# Tuning a nanobody against a Liquorilactobacillus DUF1737 protein

The target was a DUF1737 domain-containing protein from Liquorilactobacillus.

Target sequence: MENIIFTLEFDSDQSNETTNEYLAKGWQLLHVGQKSYIDSSGNLLCNTSYVIGATQQVYDAWKKEQLQLRQTALRVKDFVISNDNGNF

Starting nanobody, numbered sequentially rather than by an antibody scheme: QVQLQESGGGLVQAGGSLRLSCTTSGFTSNIILYSWFRQAPGEEREFVGAILKSNDRTDYADSVKGRFTISRDNAKNTFYLQMNSLKTEDTAVYYCAAIAALGPRLSFPDLILYWGQGTQVTVSS

This is the structural model for those sequences.
């Protein structure tokens, strides 16, 4: 494990799938844990928590890709919002 | 998890037309849009256009608007780039892409990008 400079944590029901997608892009698995809470009925519910990390090189590539993704998605989303005024 | 494969590239004369196909496979339920990008030698990969999965609305880069059209055929798990009035500056490797959202937001860190392998389009004068 080299110099990790950035981390993400996933703790939802789809966290394993999300973690695998990031590992395939060069992120490193740093920690797997458990987060717990008690619902309104008193039941103990648990989710798996994954922490992944990126070196500077992996992080830089990911930031560039995320910018392209945001601009692409925002162009289409802005068009829909502008023409439909949020009525979905 | 999602695999993309382009086809339909080749050599075409300026003013001509070409249609690219991108076949998708794997788990596509989280995909929110499909897109085309292109990369000319020595340049960065640039956005060409996109089609929104939910309602088939499209958006295009200014350089191709009016000449290129994106469409989908859900029955074949395929989307297309129809390229008309081709110019020599359209010469590039064309990549299809899919963008998945792993949550309700169209923002970091909820977006995942999948790429195809690329197909060469060469427009001769």
């Amino acid at each position: 494990m080299e110099n990790i400079i950035f981390t993400l944590e996933f703790d939802s029901d789809q966290s394993n799938e999300t973690t695998n997608e990031y590992l395939a892009k060069g992120w490193q698995l740093l920690h797997v844990g458990q987060k717990s809470y008690i619902d309104s009925s008193g039941n103990l519910l648990c989710n798996t928590s994954y922490v992944i990390g990126a070196t500077q090189q992996v992080y830089d590539a990911w930031k560039k890709e995320q910018l392209q993704l945001r601009q692409t998605a925002l162009r289409v989303k802005d068009f829909v919002i502008s023409n439909d005024n949020g009525n979905f | 998890q999602v695999q993309l494969q382009e086809s339909g590239g080749g050599l075409v004369q300026a003013g001509g037309s070409l249609r690219l196909s991108c076949t998708t496979s794997g788990f596509t339920s989280n995909i929110i849009l499909y897109s085309w990008f292109r990369q000319a030698p020595g340049e960065e990969r640039e956005f060409v256009g996109a089609i929104l999965k939910s309602n088939d609305r499209t958006d295009y880069a200014d350089s191709v608007k009016g000449r290129f059209t994106i469409s989908r055929d859900n029955a074949k798990n395929t989307f297309y780039l129809q390229m008309n009035s081709l110019k020599t500056e359209d010469t590039a490797v064309y990549y299809c892409a899919a963008i998945a959202a792993l949550g309700p937001r169209l923002s970091f860190p909820d977006l995942i990008l999948y790429w195809g392998q690329g197909t060469q389009v060469t427009v001769s004068s």

Every structure and every change in binding described here was predicted by computation, and none was measured.

## The CDR3 loop and its neighbours

Predicted affinity following the nanobody mutation P109F turned out about the same. This CDR3 proline lay against L8 on a target strand, and its backbone formed a hydrogen bond with target Y22. Phenylalanine kept both contacts and also reached target W62. The added aromatic surface brought no evident benefit, so the starting design remained the template, the best design so far and the basis for the next mutant.

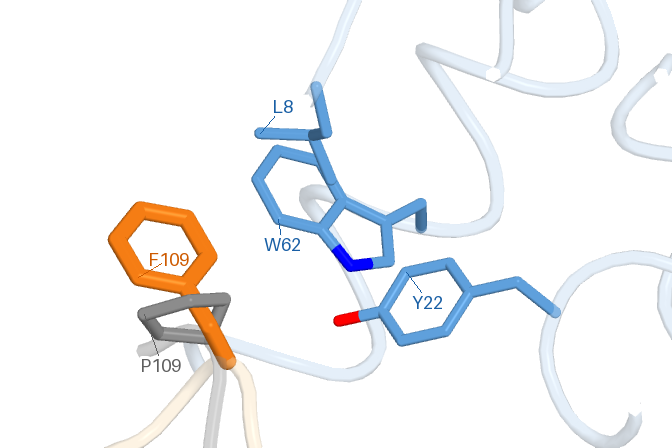
P109F beside target L8, Y22 and W62, with the old side chain in gray, the new one in orange and target residues in blue. Only one of the repeated predictions is pictured each time, with dashes for its possible hydrogen bonds; only those that persist from model to model count as bonds in the text.

S107R made no real difference to modelled complex formation. Neither the serine nor the much longer arginine held a lasting contact with the target from this CDR3 position. A positive charge with no partner presumably had little to offer, and the serine stayed.

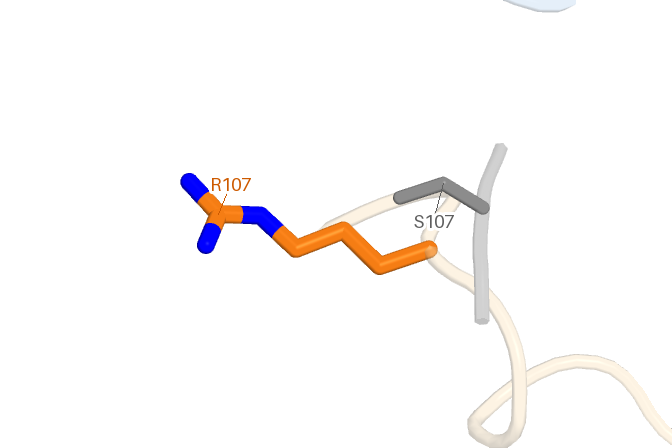
S107R, with the old binder laid onto the new pose and no target residue close enough to be drawn.

The outcome of L52G was a loss in predicted engagement of the target. This CDR2 leucine had rested against V76 on a target helix, whereas the glycine mutant could not be placed reliably on the target. Glycine removes the side chain and loosens the backbone, and either effect could have undone a useful hydrophobic contact.

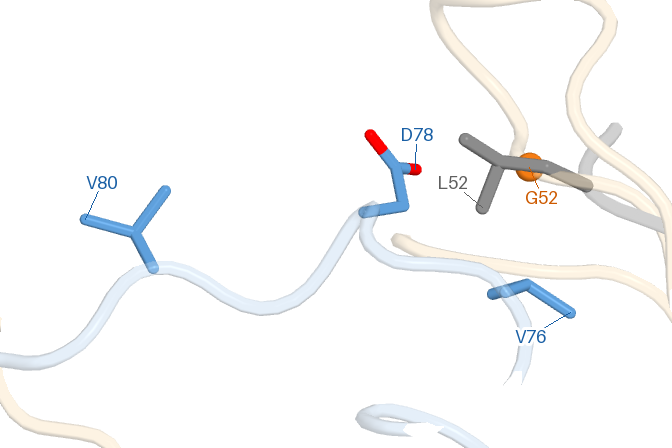
L52G with target V76, D78 and V80.

Introduced into the template, L102I produced a drop in computed binding. Leucine at this CDR3 position had touched the target's helical T18, and with isoleucine the arrangement of the complex became uncertain. The two side chains are the same size, but isoleucine branches closer to the backbone, which suggests that shape mattered here.

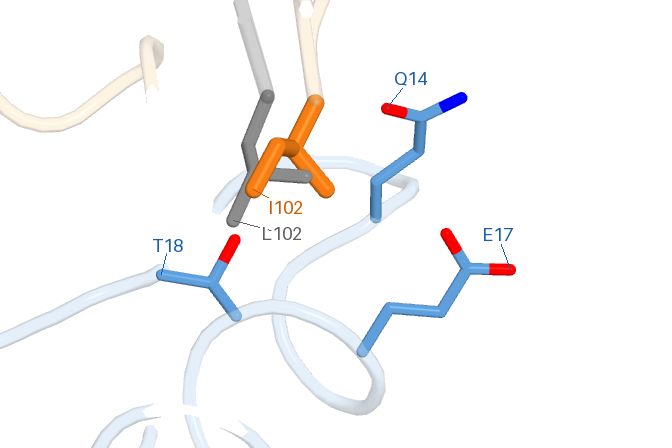
L102I with target Q14, E17 and T18.

Under L111D, predicted affinity moved downward. The CDR3 leucine had sat against L69 on a target helix, and no dependable binding mode emerged for the aspartate mutant. Burying a carboxylate against a leucine strips away water without supplying a polar partner, a plausible reason for the loss.

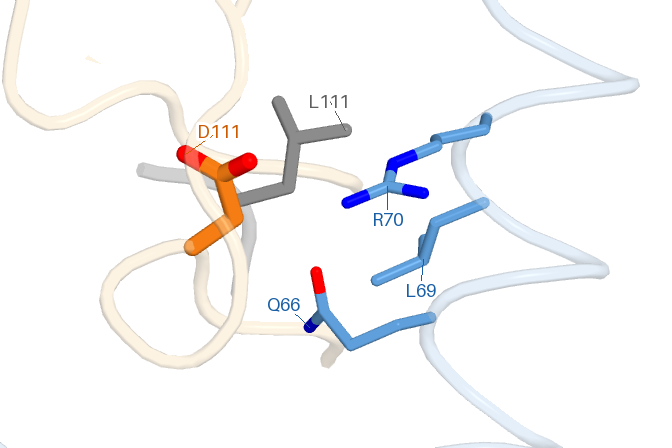
L111D laid onto the earlier design's pose, with target Q66, L69 and R70.

With N30L in CDR1, binding was expected to be poorer. The asparagine had only grazed target E17, yet replacing it left the complex poorly defined. A polar residue may be a better neighbour for that glutamate, but so faint a contact does not really explain the result.

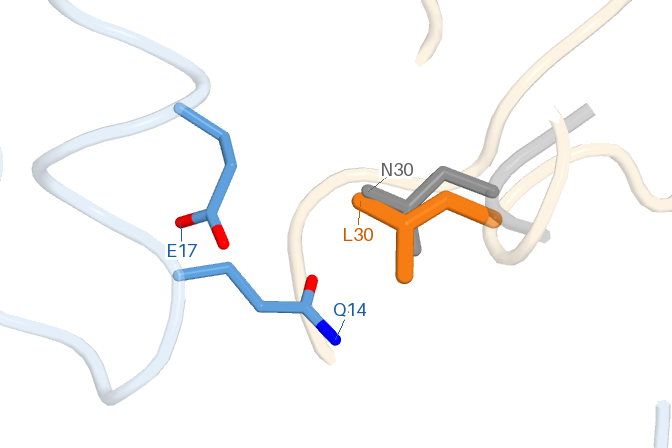
N30L with target Q14 and E17.

Computed affinity following L106E turned out lower. This CDR3 leucine had no persistent target contact in the template, and the mutant had no reliable placement, so the contacts offer no explanation. The new charge might have disturbed the loop or the way it approached the target. The starting design was still the template.

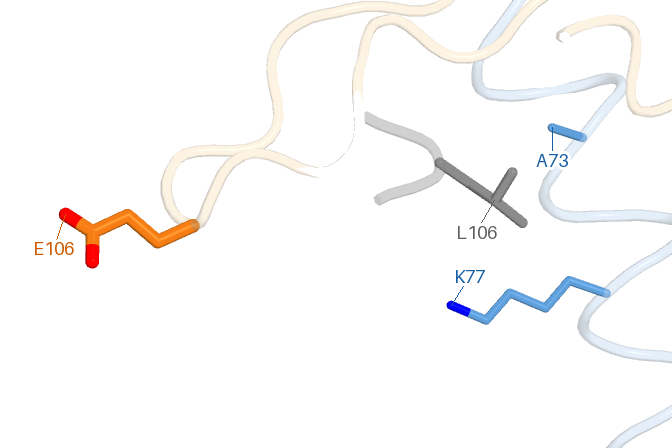
L106E laid onto the earlier design's pose, with target A73 and K77.

## Around the target's strand and helices

Pairing L52I with F108T meant a loss for modelled complex formation. In the template, binder L52 had met target V76, while binder F108 in CDR3 had nestled among target L8, W62, Q66 and R70. The double mutant gave no trustworthy structure of the complex. Both new residues branch near the backbone, and threonine gives up the aromatic ring, but the loss could not be assigned to either mutation.

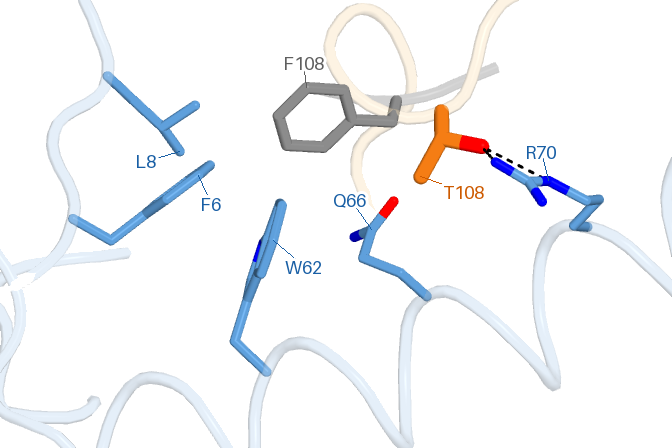
F108T with target F6, L8, W62, Q66 and R70.

For F108S alone, the predicted outcome was essentially no change in engagement. Serine exchanged the ring's broad packing for a hydrogen bond to target Q66, and binder P104 picked up a contact with target S12. Those gains may have offset the missing ring. Despite its many neighbours, the phenylalanine appeared dispensable in this template, though with no improvement on offer it was retained.

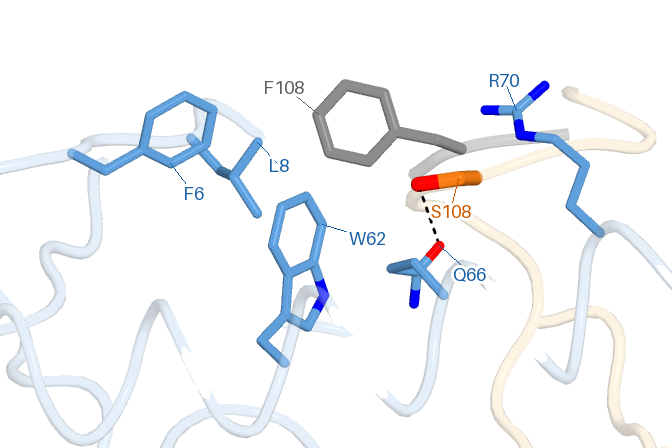
F108S with target F6, L8, W62, Q66 and R70.

Placed in the template, L113H produced a loss in predicted binding. This CDR3 leucine had leaned on the target's helical E65 and L69, with a backbone hydrogen bond to target K25. The histidine mutant could not be positioned with confidence. A flat, polar ring was probably a poor substitute for an aliphatic side chain against target L69.

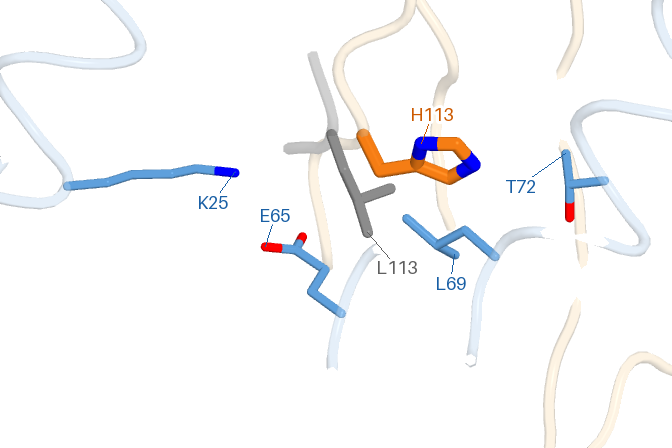
L113H with target K25, E65, L69 and T72.

Under P109K, the nanobody's modelled affinity moved upward. Lysine kept the backbone hydrogen bond to target Y22 and traded proline's contact with target L8 for packing against target F10 and a hydrogen bond to the backbone of target E9. Its hydrocarbon stem can lie along a ring while its amine donates hydrogen bonds. That combination may explain why it helped where phenylalanine had not. The P109K mutant became the template.

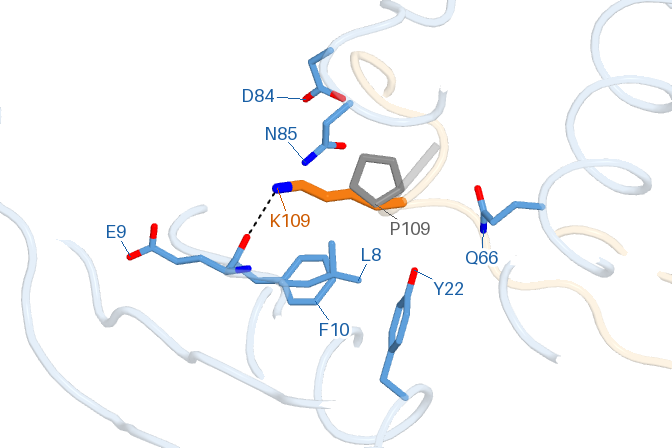
P109K with target L8, E9, F10, Y22, Q66, D84 and N85.

## The helical face and the loop beyond it

With D59R and F108D made together, binding was predicted to be far poorer. Binder D59 in CDR2 had formed a salt bridge with target R75, and binder F108 lay against target R70 and I81 in this template. No convincing complex emerged for the mutant. Arginine at 59 would set two positive charges side by side, and aspartate at 108 would bring a charge near an isoleucine. Either could have contributed, and neither was kept.

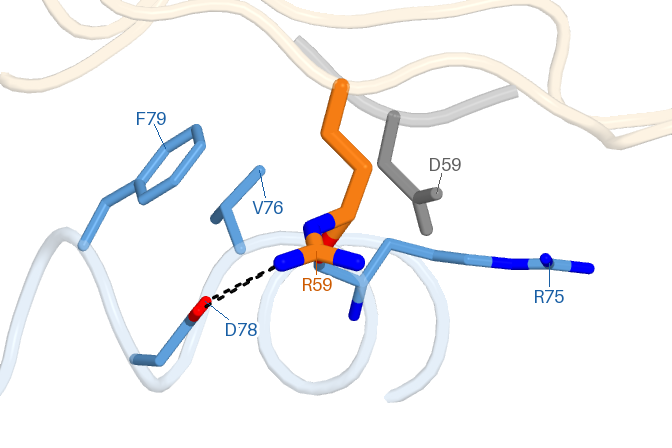
D59R with target R75, V76, D78 and F79.

Predicted affinity following R105Y and F108I, both in CDR3, turned out lower. The arginine had just brushed target V80, and the tyrosine found no stable partner. Isoleucine at 108 preserved the contacts with target R70 and I81 and added one with target Q66. These small shifts do not account for the decline or show which mutation caused it.

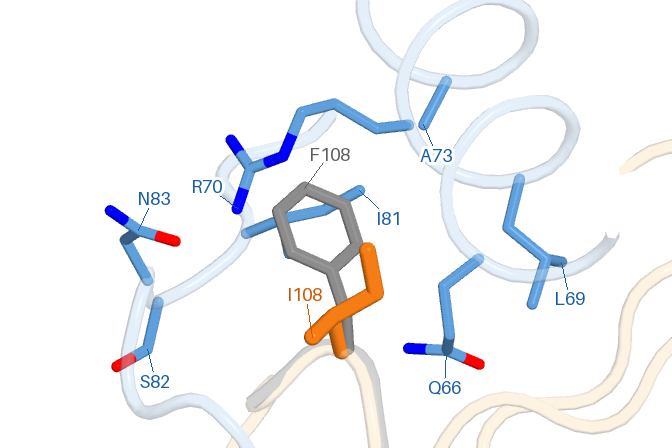
F108I with target Q66, L69, R70, A73, I81, S82 and N83.

The consequence of L111M for computed complex formation was a large gain. Methionine sat against target L69 just as leucine had, and the contact changes lay elsewhere. Binder L33 and R57 gained packing against target V76, binder F108 gained a backbone hydrogen bond to target Q66, and binder L102 lost its contact with target T18.

Unlike the aspartate tried earlier, methionine kept the position hydrophobic, and its flexible, unbranched chain may have let the nanobody settle better along the helix. L111M joined P109K in the template.

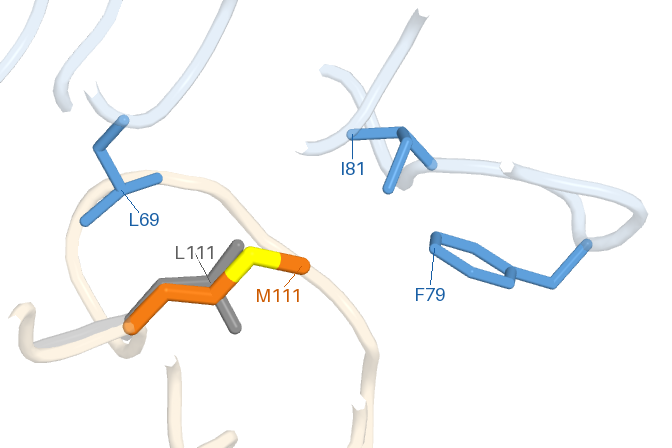
L111M with target L69, F79 and I81.

The outcome of L106V with L113R was a large loss in predicted engagement. By now binder L106 lay against target F79 and shared a backbone-to-backbone hydrogen bond with target S82, while binder L113 still met target E65 and L69. The mutant's binding mode was unresolved. Valine shortens one hydrophobic side chain and arginine puts a charge in place of the other. Both positions had been sensitive before, but their shares of this loss could not be separated.

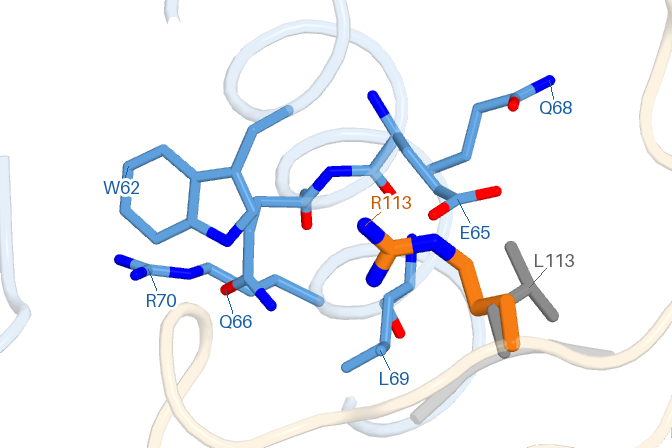
L113R laid onto the earlier design's pose, with target W62, E65, Q66, Q68, L69 and R70.

## The target's N-terminal patch and the binder's CDR1 and CDR2

Introduced into the template, D110N produced no net change in modelled binding. The CDR3 aspartate had rested against target F10, whereas asparagine only skimmed target F10 and T18. Elsewhere, binder Q1 gained a backbone hydrogen bond to target E21, and binder L102 returned to target T18. The negative charge thus seemed unnecessary, but the template kept its aspartate.

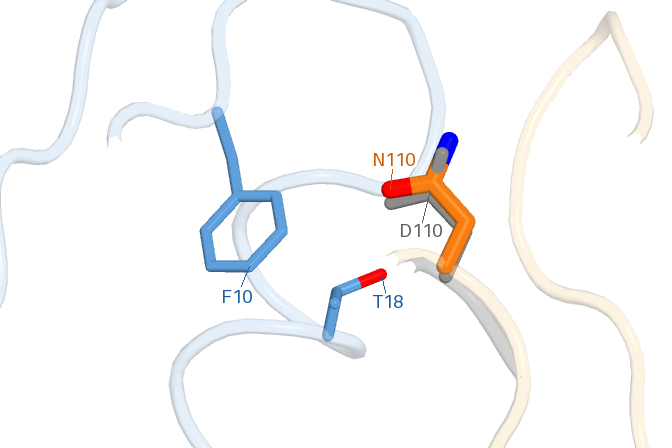
D110N with target F10 and T18.

Under L33K, computed affinity fell. This CDR1 leucine had covered target A73 and V76, a small hydrophobic patch on the helix. Lysine instead lay against target T72 and hydrogen-bonded to its backbone. In the binder's framework, F37 gained contacts with target Q68 and T72, and F47 with target Q71, but binder F47, D59 and Y60 each lost an interaction with target R75. The charge appears to have shifted the fit along the helix at a net cost, so the leucine stayed.

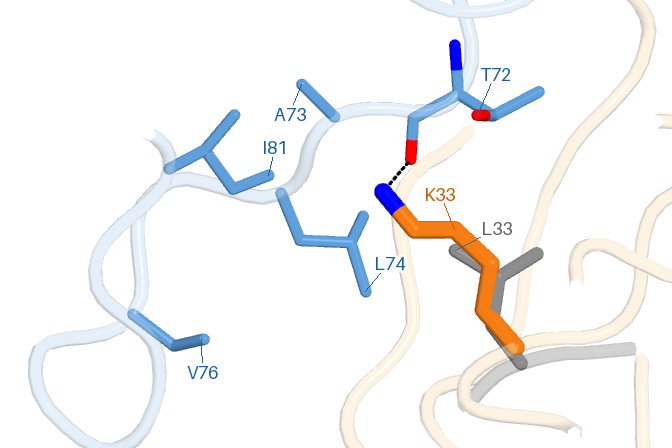
L33K with target T72, A73, L74, V76 and I81.

With D110L, binding was expected to be far poorer. The aspartate's neighbour, target F10, might seem a natural partner for leucine, yet the mutant had no well-defined position on the target. Since asparagine had been tolerated, the likely requirement was a small polar side chain, perhaps to stay solvated or to support the shape of CDR3.

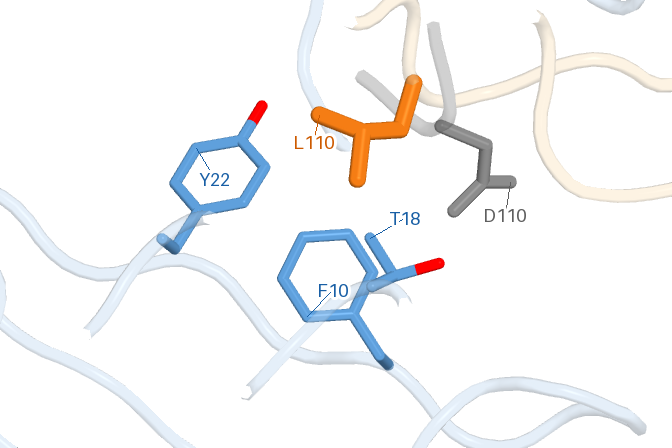
D110L laid onto the earlier design's pose, with target F10, T18 and Y22.

Predicted affinity following T58F in CDR2 and P104S in CDR3 turned out higher. Binder position 58 made only glancing contact with target V76 before and after. At 104, proline's packing against target S12 gave way to backbone and side-chain hydrogen bonds with D13 in the same target loop. Binder F37 also gained contacts with target Q68 and T72, and binder L102 regained target T18, while binder Y60 lost its backbone hydrogen bond to target R75.

A serine hydroxyl suits an aspartate partner, which makes P104S a tempting explanation, but neither mutation was tried alone. Both were carried forward.

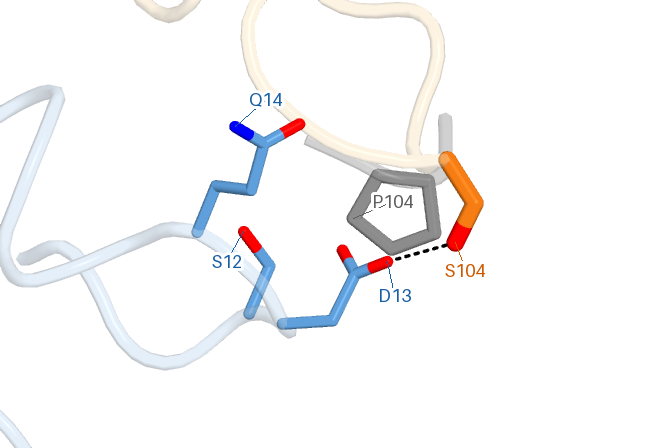
P104S with target S12, D13 and Q14.

## The whole interface

The best design overall carried T58F, P104S, P109K and L111M. It was predicted to bind far better than the starting nanobody, and its interface was modelled with confidence.

Final sequence: QVQLQESGGGLVQAGGSLRLSCTTSGFTSNIILYSWFRQAPGEEREFVGAILKSNDRFDYADSVKGRFTISRDNAKNTFYLQMNSLKTEDTAVYYCAAIAALGSRLSFKDMILYWGQGTQVTVSS

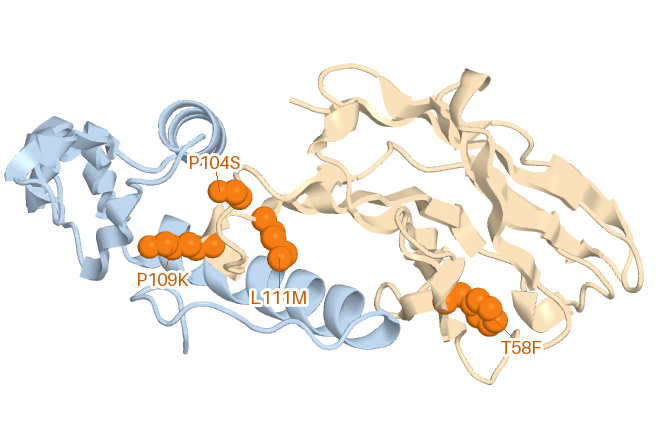
The whole final complex, with the target in pale blue, the binder in pale orange and the side chains that differ from the start as orange spheres.

Along the target's helical face, the predictions favored hydrophobic side chains on the binder: methionine at 111 and leucine at 113 against target L69, and leucines at 33 and 52 against target A73 and V76. Binder L106 extended this surface onto the loop around target F79. Binder D59 kept its salt bridge with target R75, although its value was never isolated.

Near the target's N-terminus, the predictions leaned toward polar residues. They favored lysine at binder 109, reaching the backbone of target E9, and aspartate or asparagine at binder 110. Serine at binder 104, bonded to target D13, was favored in company with T58F. Binder 102 was a hydrophobic exception, where leucine fared better than isoleucine against target T18.

The predictions argued against putting charged or polar residues at binder positions 33, 106, 111 and 113, removing the side chain at 52, or placing leucine at 30 or 110. Binder positions 107 and 108 each tolerated a substitution in the starting design, though every double mutant involving 108 fared worse. Overall, they favored a binder that covered the helix with well-fitting hydrophobic side chains and offered hydrogen bond donors to the target's N-terminal strand and loop.